The starting design is a nanobody that lies across helices and an N-terminal strand of its target, acyl-coenzyme A thioesterase 13 isoform X2 from Schizophora. Every structure and binding effect described here is computed, not measured.

Target: MFKVTGGGDGRCIGEFRVAKSHLNAAGTLHGGFIATIVDHVTSYALMSTDSHPGTSVDLRVSYMSPAKESDDVIVDATTLKVGKSLAFIDCVLRKKSDGTIIAKGGQTKYVNFKK

Starting nanobody: QVQLQESGGGLVQAGGSLRLSCAASGSLSDAVAAGWYRQAPGKQRELVAAIGDTSPFFYANSVKGRFTISRDNAANTVYLQMNSLKPEDTAVYYCNVERLGRGYYLAEYWGQGTQVTVSS

Predicted structure:
Amino acid sequence: MFKVTGGGDGRCIGEFRVAKSHLNAAGTLHGGFIATIVDHVTSYALMSTDSHPGTSVDLRVSYMSPAKESDDVIVDATTLKVGKSLAFIDCVLRKKSDGTIIAKGGQTKYVNFKK
Amino acid sequence: QVQLQESGGGLVQAGGSLRLSCAASGSLSDAVAAGWYRQAPGKQRELVAAIGDTSPFFYANSVKGRFTISRDNAANTVYLQMNSLKPEDTAVYYCNVERLGRGYYLAEYWGQGTQVTVSS
């Protein structure tokens, strides 16, 4: 089950253990699930800057290493910049056991709304 | 489905304290995060505080040092302790819980809100 474990000031850190429900047919962590986690955790990171939550302009994920059932995964998102119209947030997923990068991603959000 | 009910709001003089409670109809053990939002008349709803599993991860600058979010999983309840209240804290306060649903969908649950009014 995914849970937020820390953050603030533009950062959000979370953790989950890979369960059977997270796997693709090949028995590795599903890329769609990773994208959902990136979307959610980058949004939490932006929210911790007291910015408008905005709307997504793009969502990016590069998949680098597989993860398997029972792996613990650390998700670490950081807001890189909050401009007048656009905010940029990065995210990295790592195996907790050895720090292997599972995926890197991020999101660009439009934030130019009246607050 | 999870239903949320806030309580603990009311009228309080500046400098006073209130504790808001958000009772859930189901288990919160699988919640990704829970939070408190507030909306003053004519303003947009703003995030006040947020908590993950057991650790708060956000407080709005206007409430830091005065408000504390906490959660009791055994009671399926999220709390907001509000100390040193100011008239600008006057708003309807909403509880929010987010869970990861089937198909990787993030499900949001909201309470109906509780009014907090701080008189000077």

Numbering runs sequentially along each chain rather than by an antibody scheme, and all mutations are in the nanobody. Its CDR1 covers target Met1, Phe2 and Tyr44. In CDR2, Asp53 forms a salt bridge with target Lys3 and a backbone hydrogen bond with target Val4, while Phe57 and Phe58 lie near target Ser48. CDR3 reaches target Phe33, His40 and Tyr44. Each mutant is built on the baseline, the best design so far, and compared with it.

What do A31S, L100I and Y104D do together? Predicted affinity is lower, and the mutant cannot be placed with confidence. Ala31 only grazes the target, but Leu100 and Tyr104 both rest against target Phe33. Putting a short, charged aspartate beside that ring is a plausible cost, though the three mutations cannot be separated.

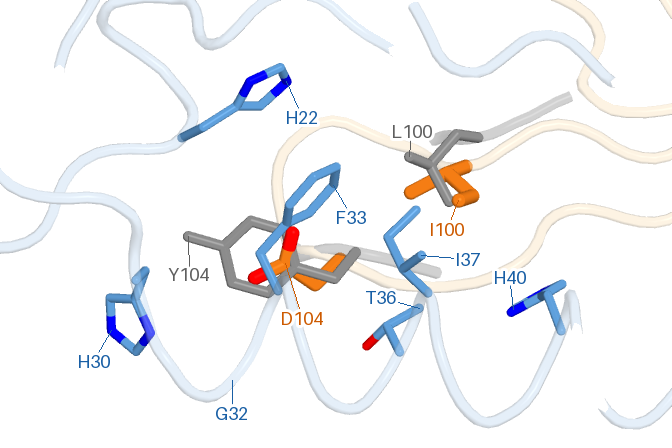
Y104D and L100I near target His30, Phe33 and Thr36, with old side chains in gray, new ones in orange and target residues in blue. Here and below, any dashes link polar atoms that lie close in one sampled model; the text counts only contacts that most of the models share.

How does the pair D30F and V32I fare? It is predicted to be deleterious, with no reliable pose. Asp30 touches target Met1, and Val32 sits against target Phe2 and Tyr44. Both replacements add nonpolar bulk to CDR1, but without a pose neither can be blamed.

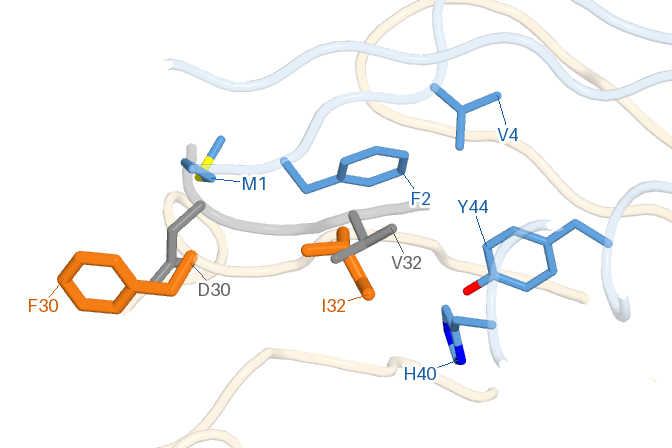
V32I and D30F beside target Met1, Phe2 and Tyr44.

What about V32I with E98H and Y104L? The predicted effect is negative, and the placement is again uncertain. The mutant alters both Val32 and Glu98 around target Tyr44, as well as the tyrosine covering target Phe33. The result speaks only to the combination.

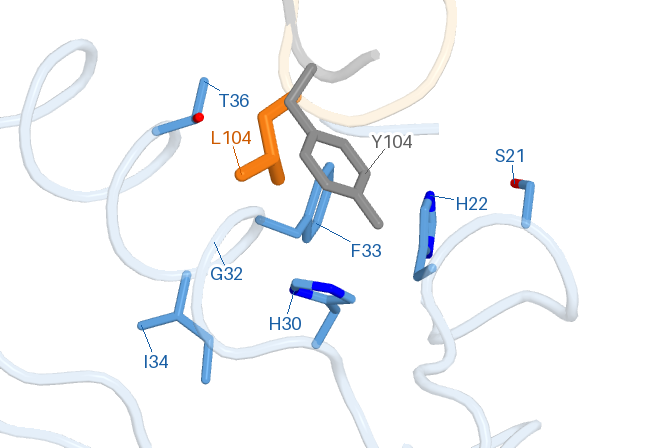
Y104L near target His30, Phe33 and Thr36, with the mutant laid onto the baseline's pose.

What follows from A33I, E98H and L106I? Predicted affinity is much higher, and this mutant becomes the baseline. Ala33 touches only target Tyr44, whereas the longer Ile33 also reaches target Val4, plausibly filling a nonpolar space. His98 keeps the glutamate's hydrogen bond and packing with target Tyr44, and Ile106 stays against target His40. Phe57 gains target Ser48 while Phe58 loses target Met47. The credit belongs to the three mutations jointly.

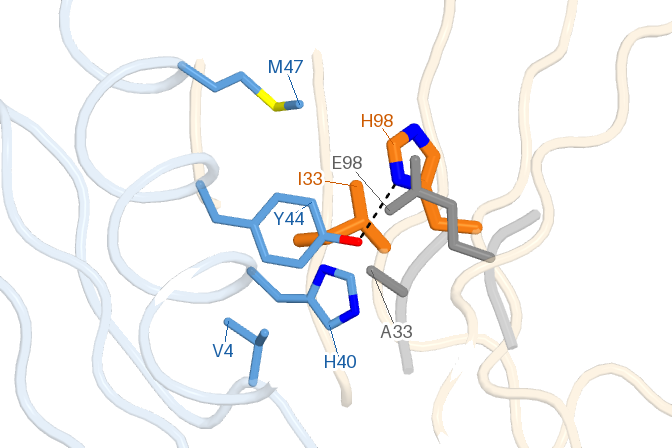
E98H and A33I with target Val4, His40, Tyr44 and Met47.

How do G52Q and D53S affect CDR2? The modelled interface deteriorates sharply, and no trustworthy pose remains. Gly52 lies just beside target Val4, where a glutamine may not fit. Serine also removes the negative charge that Asp53 holds against target Lys3.

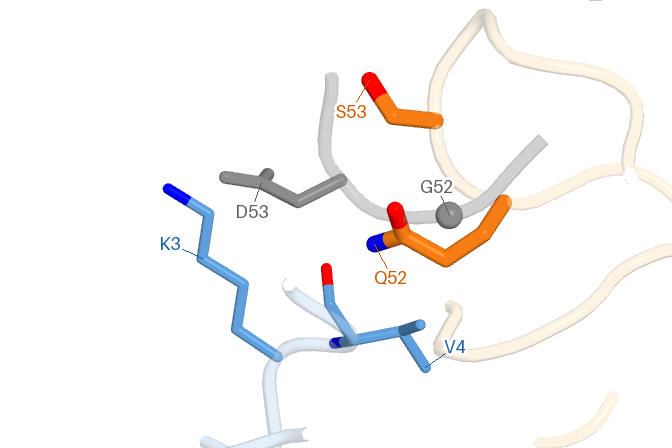
G52Q and D53S next to target Lys3 and Val4.

What happens with L100K and I106E in CDR3? Predicted affinity is lower. Leu100 only brushes target Phe2 in this baseline, and lysine finds no stable partner. Glu106 keeps little of the isoleucine's contact with target His40. Although Ile33 gains target Met47, His98 loses its hold on target Tyr44, suggesting that these charges unsettle the loop.

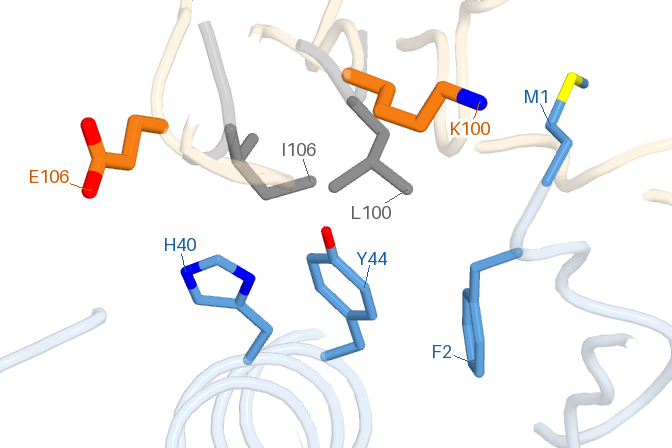
L100K and I106E near target Phe2, His40 and Tyr44.

What is the effect of D53F with Y104V? The pair is predicted to be strongly deleterious. Phe53 retains the contact with target Lys3 and the backbone bond to target Val4, but offers the lysine no opposite charge. In this baseline Tyr104 touches target His22 and Phe33 and hydrogen bonds to target Ser21 and His40. The small valine touches only target Phe33 and Thr36, so either mutation could be costly.

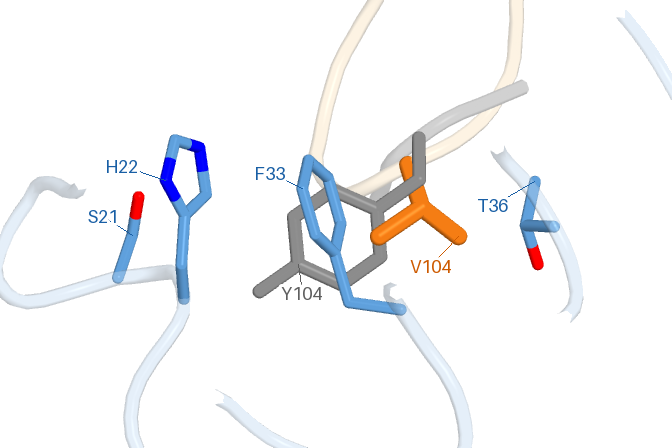
Y104V among target Ser21, His22, Phe33 and Thr36.

How do S29R, I33F and D53N compare with the baseline? Their predicted effect is negative. Arg29 gives up the serine's faint contact with target Met1, and Phe33 of the nanobody trades target Val4 for Met47 while keeping Tyr44. Framework Leu47 loses target Met47, perhaps displaced by the new ring, and Tyr104 shifts from target His22 to Thr36. Asn53 adds a hydrogen bond to the backbone of target Val4, but lacks the aspartate's charge.

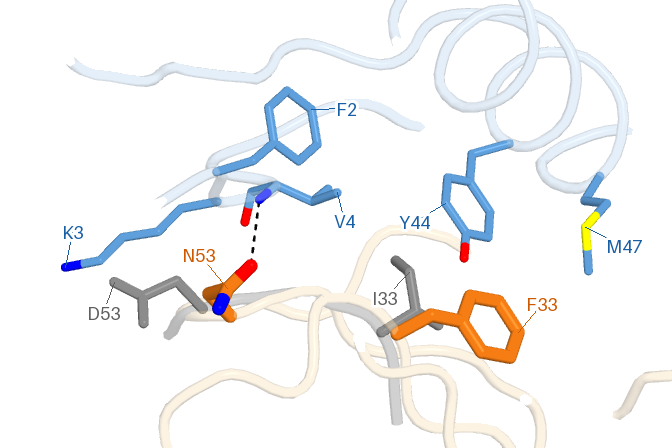
D53N and I33F with target Lys3, Val4, Tyr44 and Met47.

What do D53Q and H98L bring? Predicted affinity is far lower. Gln53 preserves the aspartate's contacts without its charge. Leu98 cannot hydrogen bond through its side chain and only skims target Tyr44 and Met47, though Ile33 picks up the latter. Every mutant that replaces Asp53 has fallen behind, which hints that the charge matters, but each carries other mutations too.

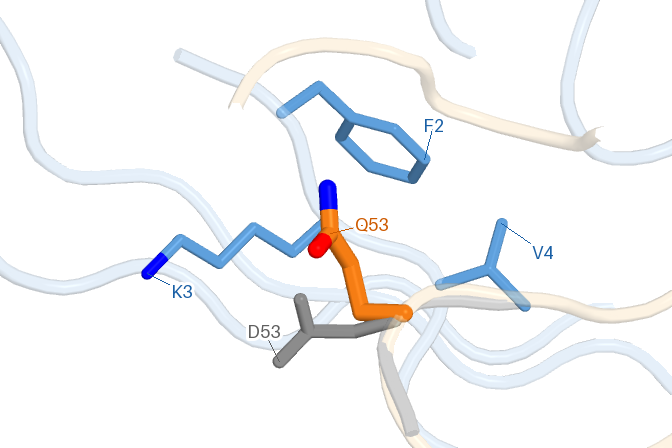
D53Q beside target Phe2, Lys3 and Val4.

And S55L with F58G? The modelled interface deteriorates. Position 55 is at the fringe of target Thr5 as either serine or leucine. Phe58 leans on target Ser48 and Asp50, and glycine leaves nothing to do so, making the missing ring the likelier cause.

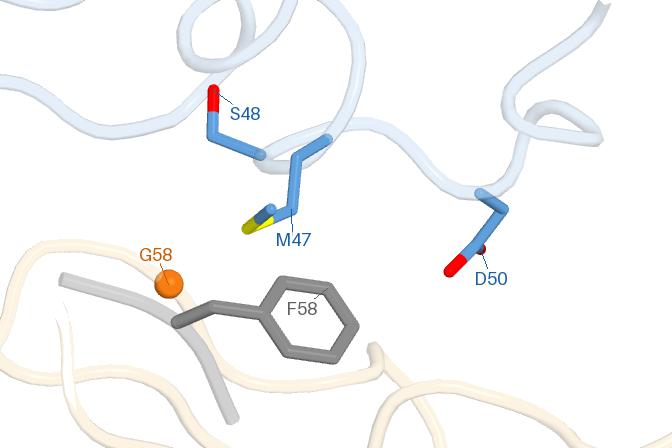
F58G near target Met47, Ser48 and Asp50.

What do V32I and Y104L do on this baseline? They are predicted to be beneficial, and both are carried forward. Ile32 meets target Phe2 and Tyr44 as valine does, with a little more nonpolar surface. Leu104 gives up the tyrosine's hydrogen bonds but keeps target His22 and Phe33 and adds target His30, suggesting that a good fit can replace those bonds. The same pair fared poorly alongside E98H before A33I and L106I were present, so its value appears to depend on its surroundings.

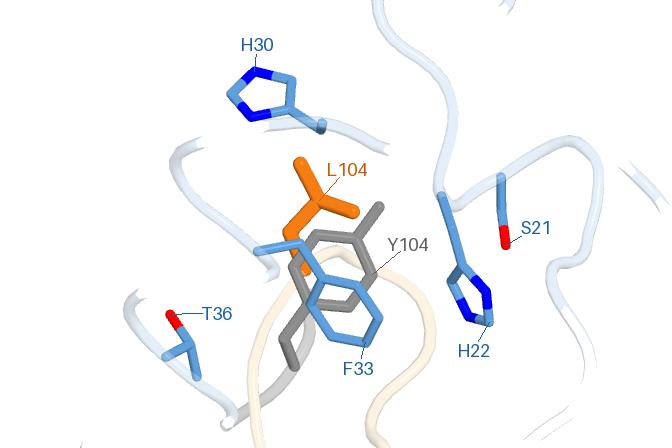
Y104L among target His22, His30 and Phe33.

What comes of S29A and A107V? The predicted effect is neutral, and the baseline stays. Position 29 just brushes target Met1 and Lys3 either way, and position 107 has no lasting contact. Leu104 loses target His30 at no evident cost.

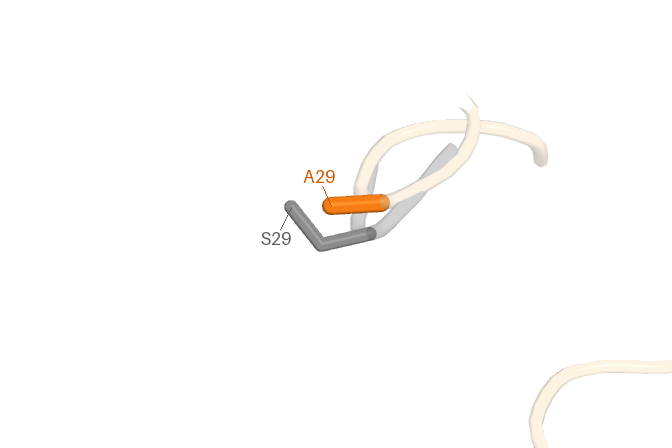
S29A, with no target residue close enough to be drawn.

What if S29A is paired with S55E? Predicted affinity is about the same, so neither is kept. Ala29 retains only a faint contact with target Met1, and position 55 stays clear of the target as serine or glutamate.

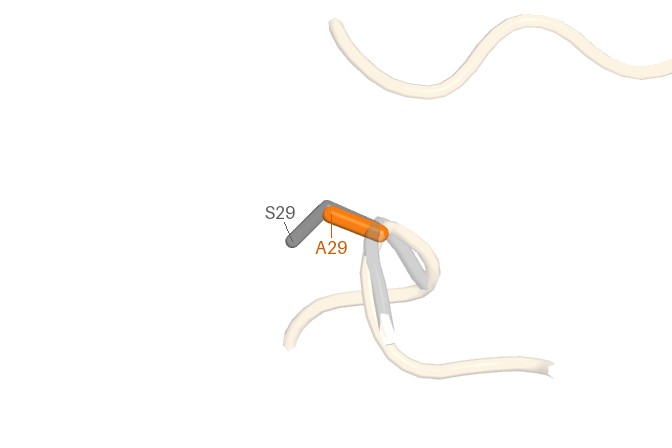
S29A, with no target residue near enough to show.

How does S55E fare with G103D? The modelled interface improves, making this the new baseline. Neither position holds a contact before or after. Elsewhere, Phe57 exchanges target Gly8 for Met47 and Leu104 loses target His30, which does little to explain the gain. Added negative charge or a changed loop shape might contribute, but G103D is never tested alone.

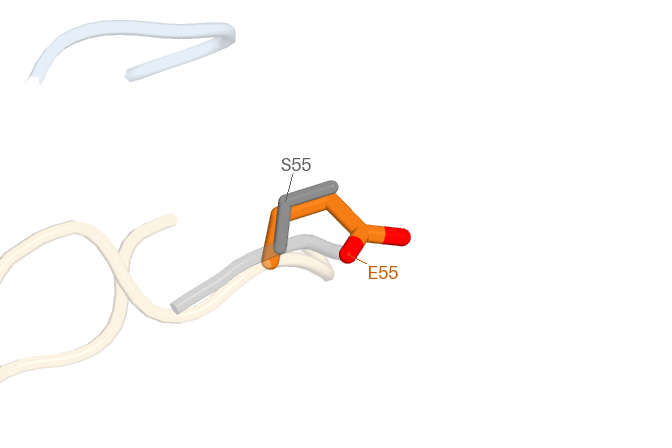
S55E, with no target residue within drawing range.

What results from I32W, F57H and L104P? The predicted effect is strongly negative, and the mutant has no dependable pose. Tryptophan may be too large for the place Ile32 occupies against target Phe2 and Tyr44. Histidine makes the ring lying on target Val4, Gly7, Met47 and Ser48 more polar, and proline constrains CDR3 where Leu104 meets target His22 and Phe33.

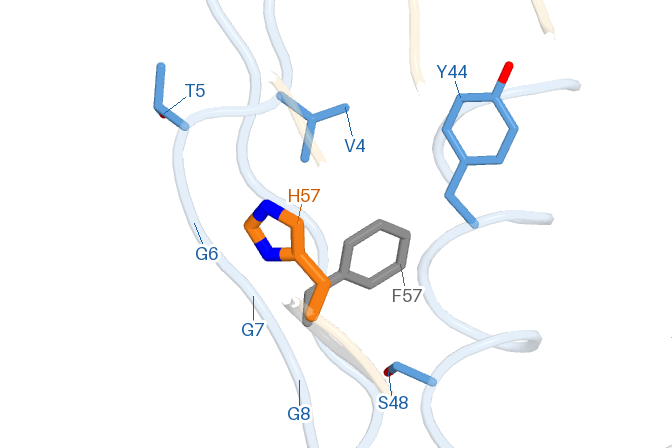
F57H near target Val4, Gly7 and Ser48, with the mutant laid onto the baseline's pose.

What about A50P, L104Y and I106L? Predicted affinity drops steeply, and no pose is convincing. Ala50 lies at the edge of target Met47, and proline there may distort the nanobody's strand. The other two mutations restore starting residues, replacing Leu104 at target His22 and Phe33 and Ile106 at target Thr36 and His40. Their share of the loss is unknown.

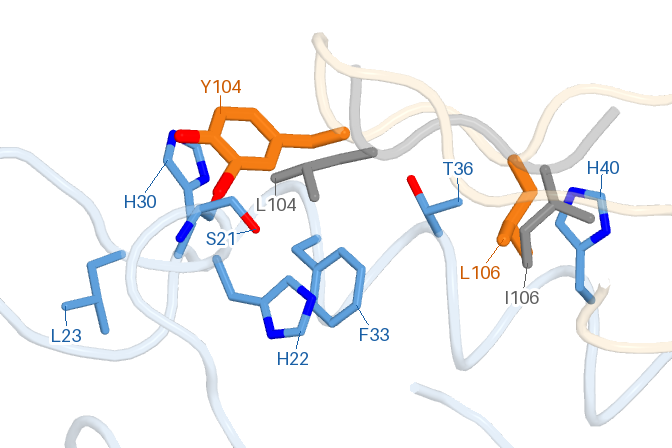
L104Y and I106L near target His22, Phe33, Thr36 and His40.

How do I32P and F58Y turn out? They are predicted to be markedly deleterious. Pro32 still touches target Phe2 and Tyr44, while Tyr58 keeps target Ser48 and now hydrogen bonds to target Asp50. However, His98 loses its hydrogen bond to target Tyr44, Leu100 leaves target Phe33, and Phe57 moves from target Met47 toward Cys12 and Tyr44. This wider rearrangement may outweigh the new bond.

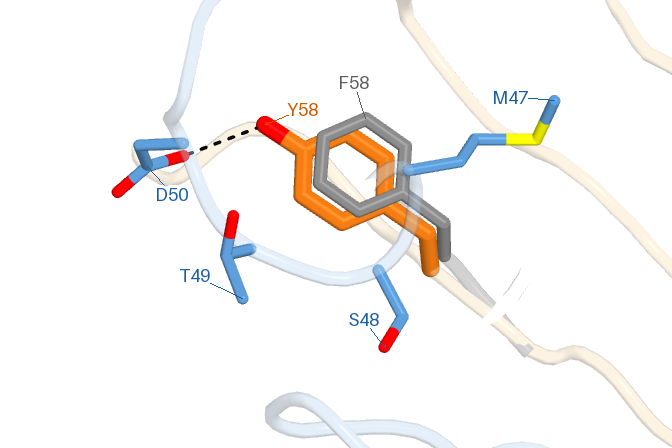
F58Y beside target Met47, Ser48 and Asp50.

The best design overall carries V32I, A33I, S55E, E98H, G103D, Y104L and L106I. Its predicted affinity is much higher than the starting design's, and its interface is modelled with confidence.

Final nanobody: QVQLQESGGGLVQAGGSLRLSCAASGSLSDAIIAGWYRQAPGKQRELVAAIGDTEPFFYANSVKGRFTISRDNAANTVYLQMNSLKPEDTAVYYCNVHRLGRDLYIAEYWGQGTQVTVSS

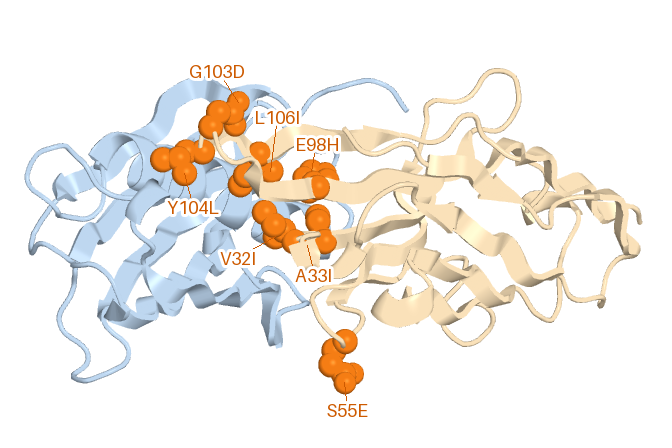
The final complex, with the target in pale blue, the nanobody in pale orange and side chains that differ from the start as orange spheres.

Against this target, the predictions favor surrounding target Tyr44 with branched nonpolar side chains, Ile32 and Ile33, and a hydrogen bonding partner, His98. They favor Asp53 beside target Lys3, with its backbone bonded to target Val4, and phenylalanines at 57 and 58 over the surface around target Ser48. In CDR3 they favor aliphatic residues, with Leu100 and Leu104 at target Phe33 and Ile106 at target Thr36 and His40. Positions 29, 55 and 107 appear tolerant, and acidic residues at 55 and 103 are favored together, away from direct contact.

Because the mutations come in groups, the cautions are inferences. The predictions disfavor charges at 100, 104 and 106, prolines at 32, 50 and 104, large rings at 32 and 33, and the loss of Asp53, the Phe58 ring or the hydrogen bond to target Tyr44.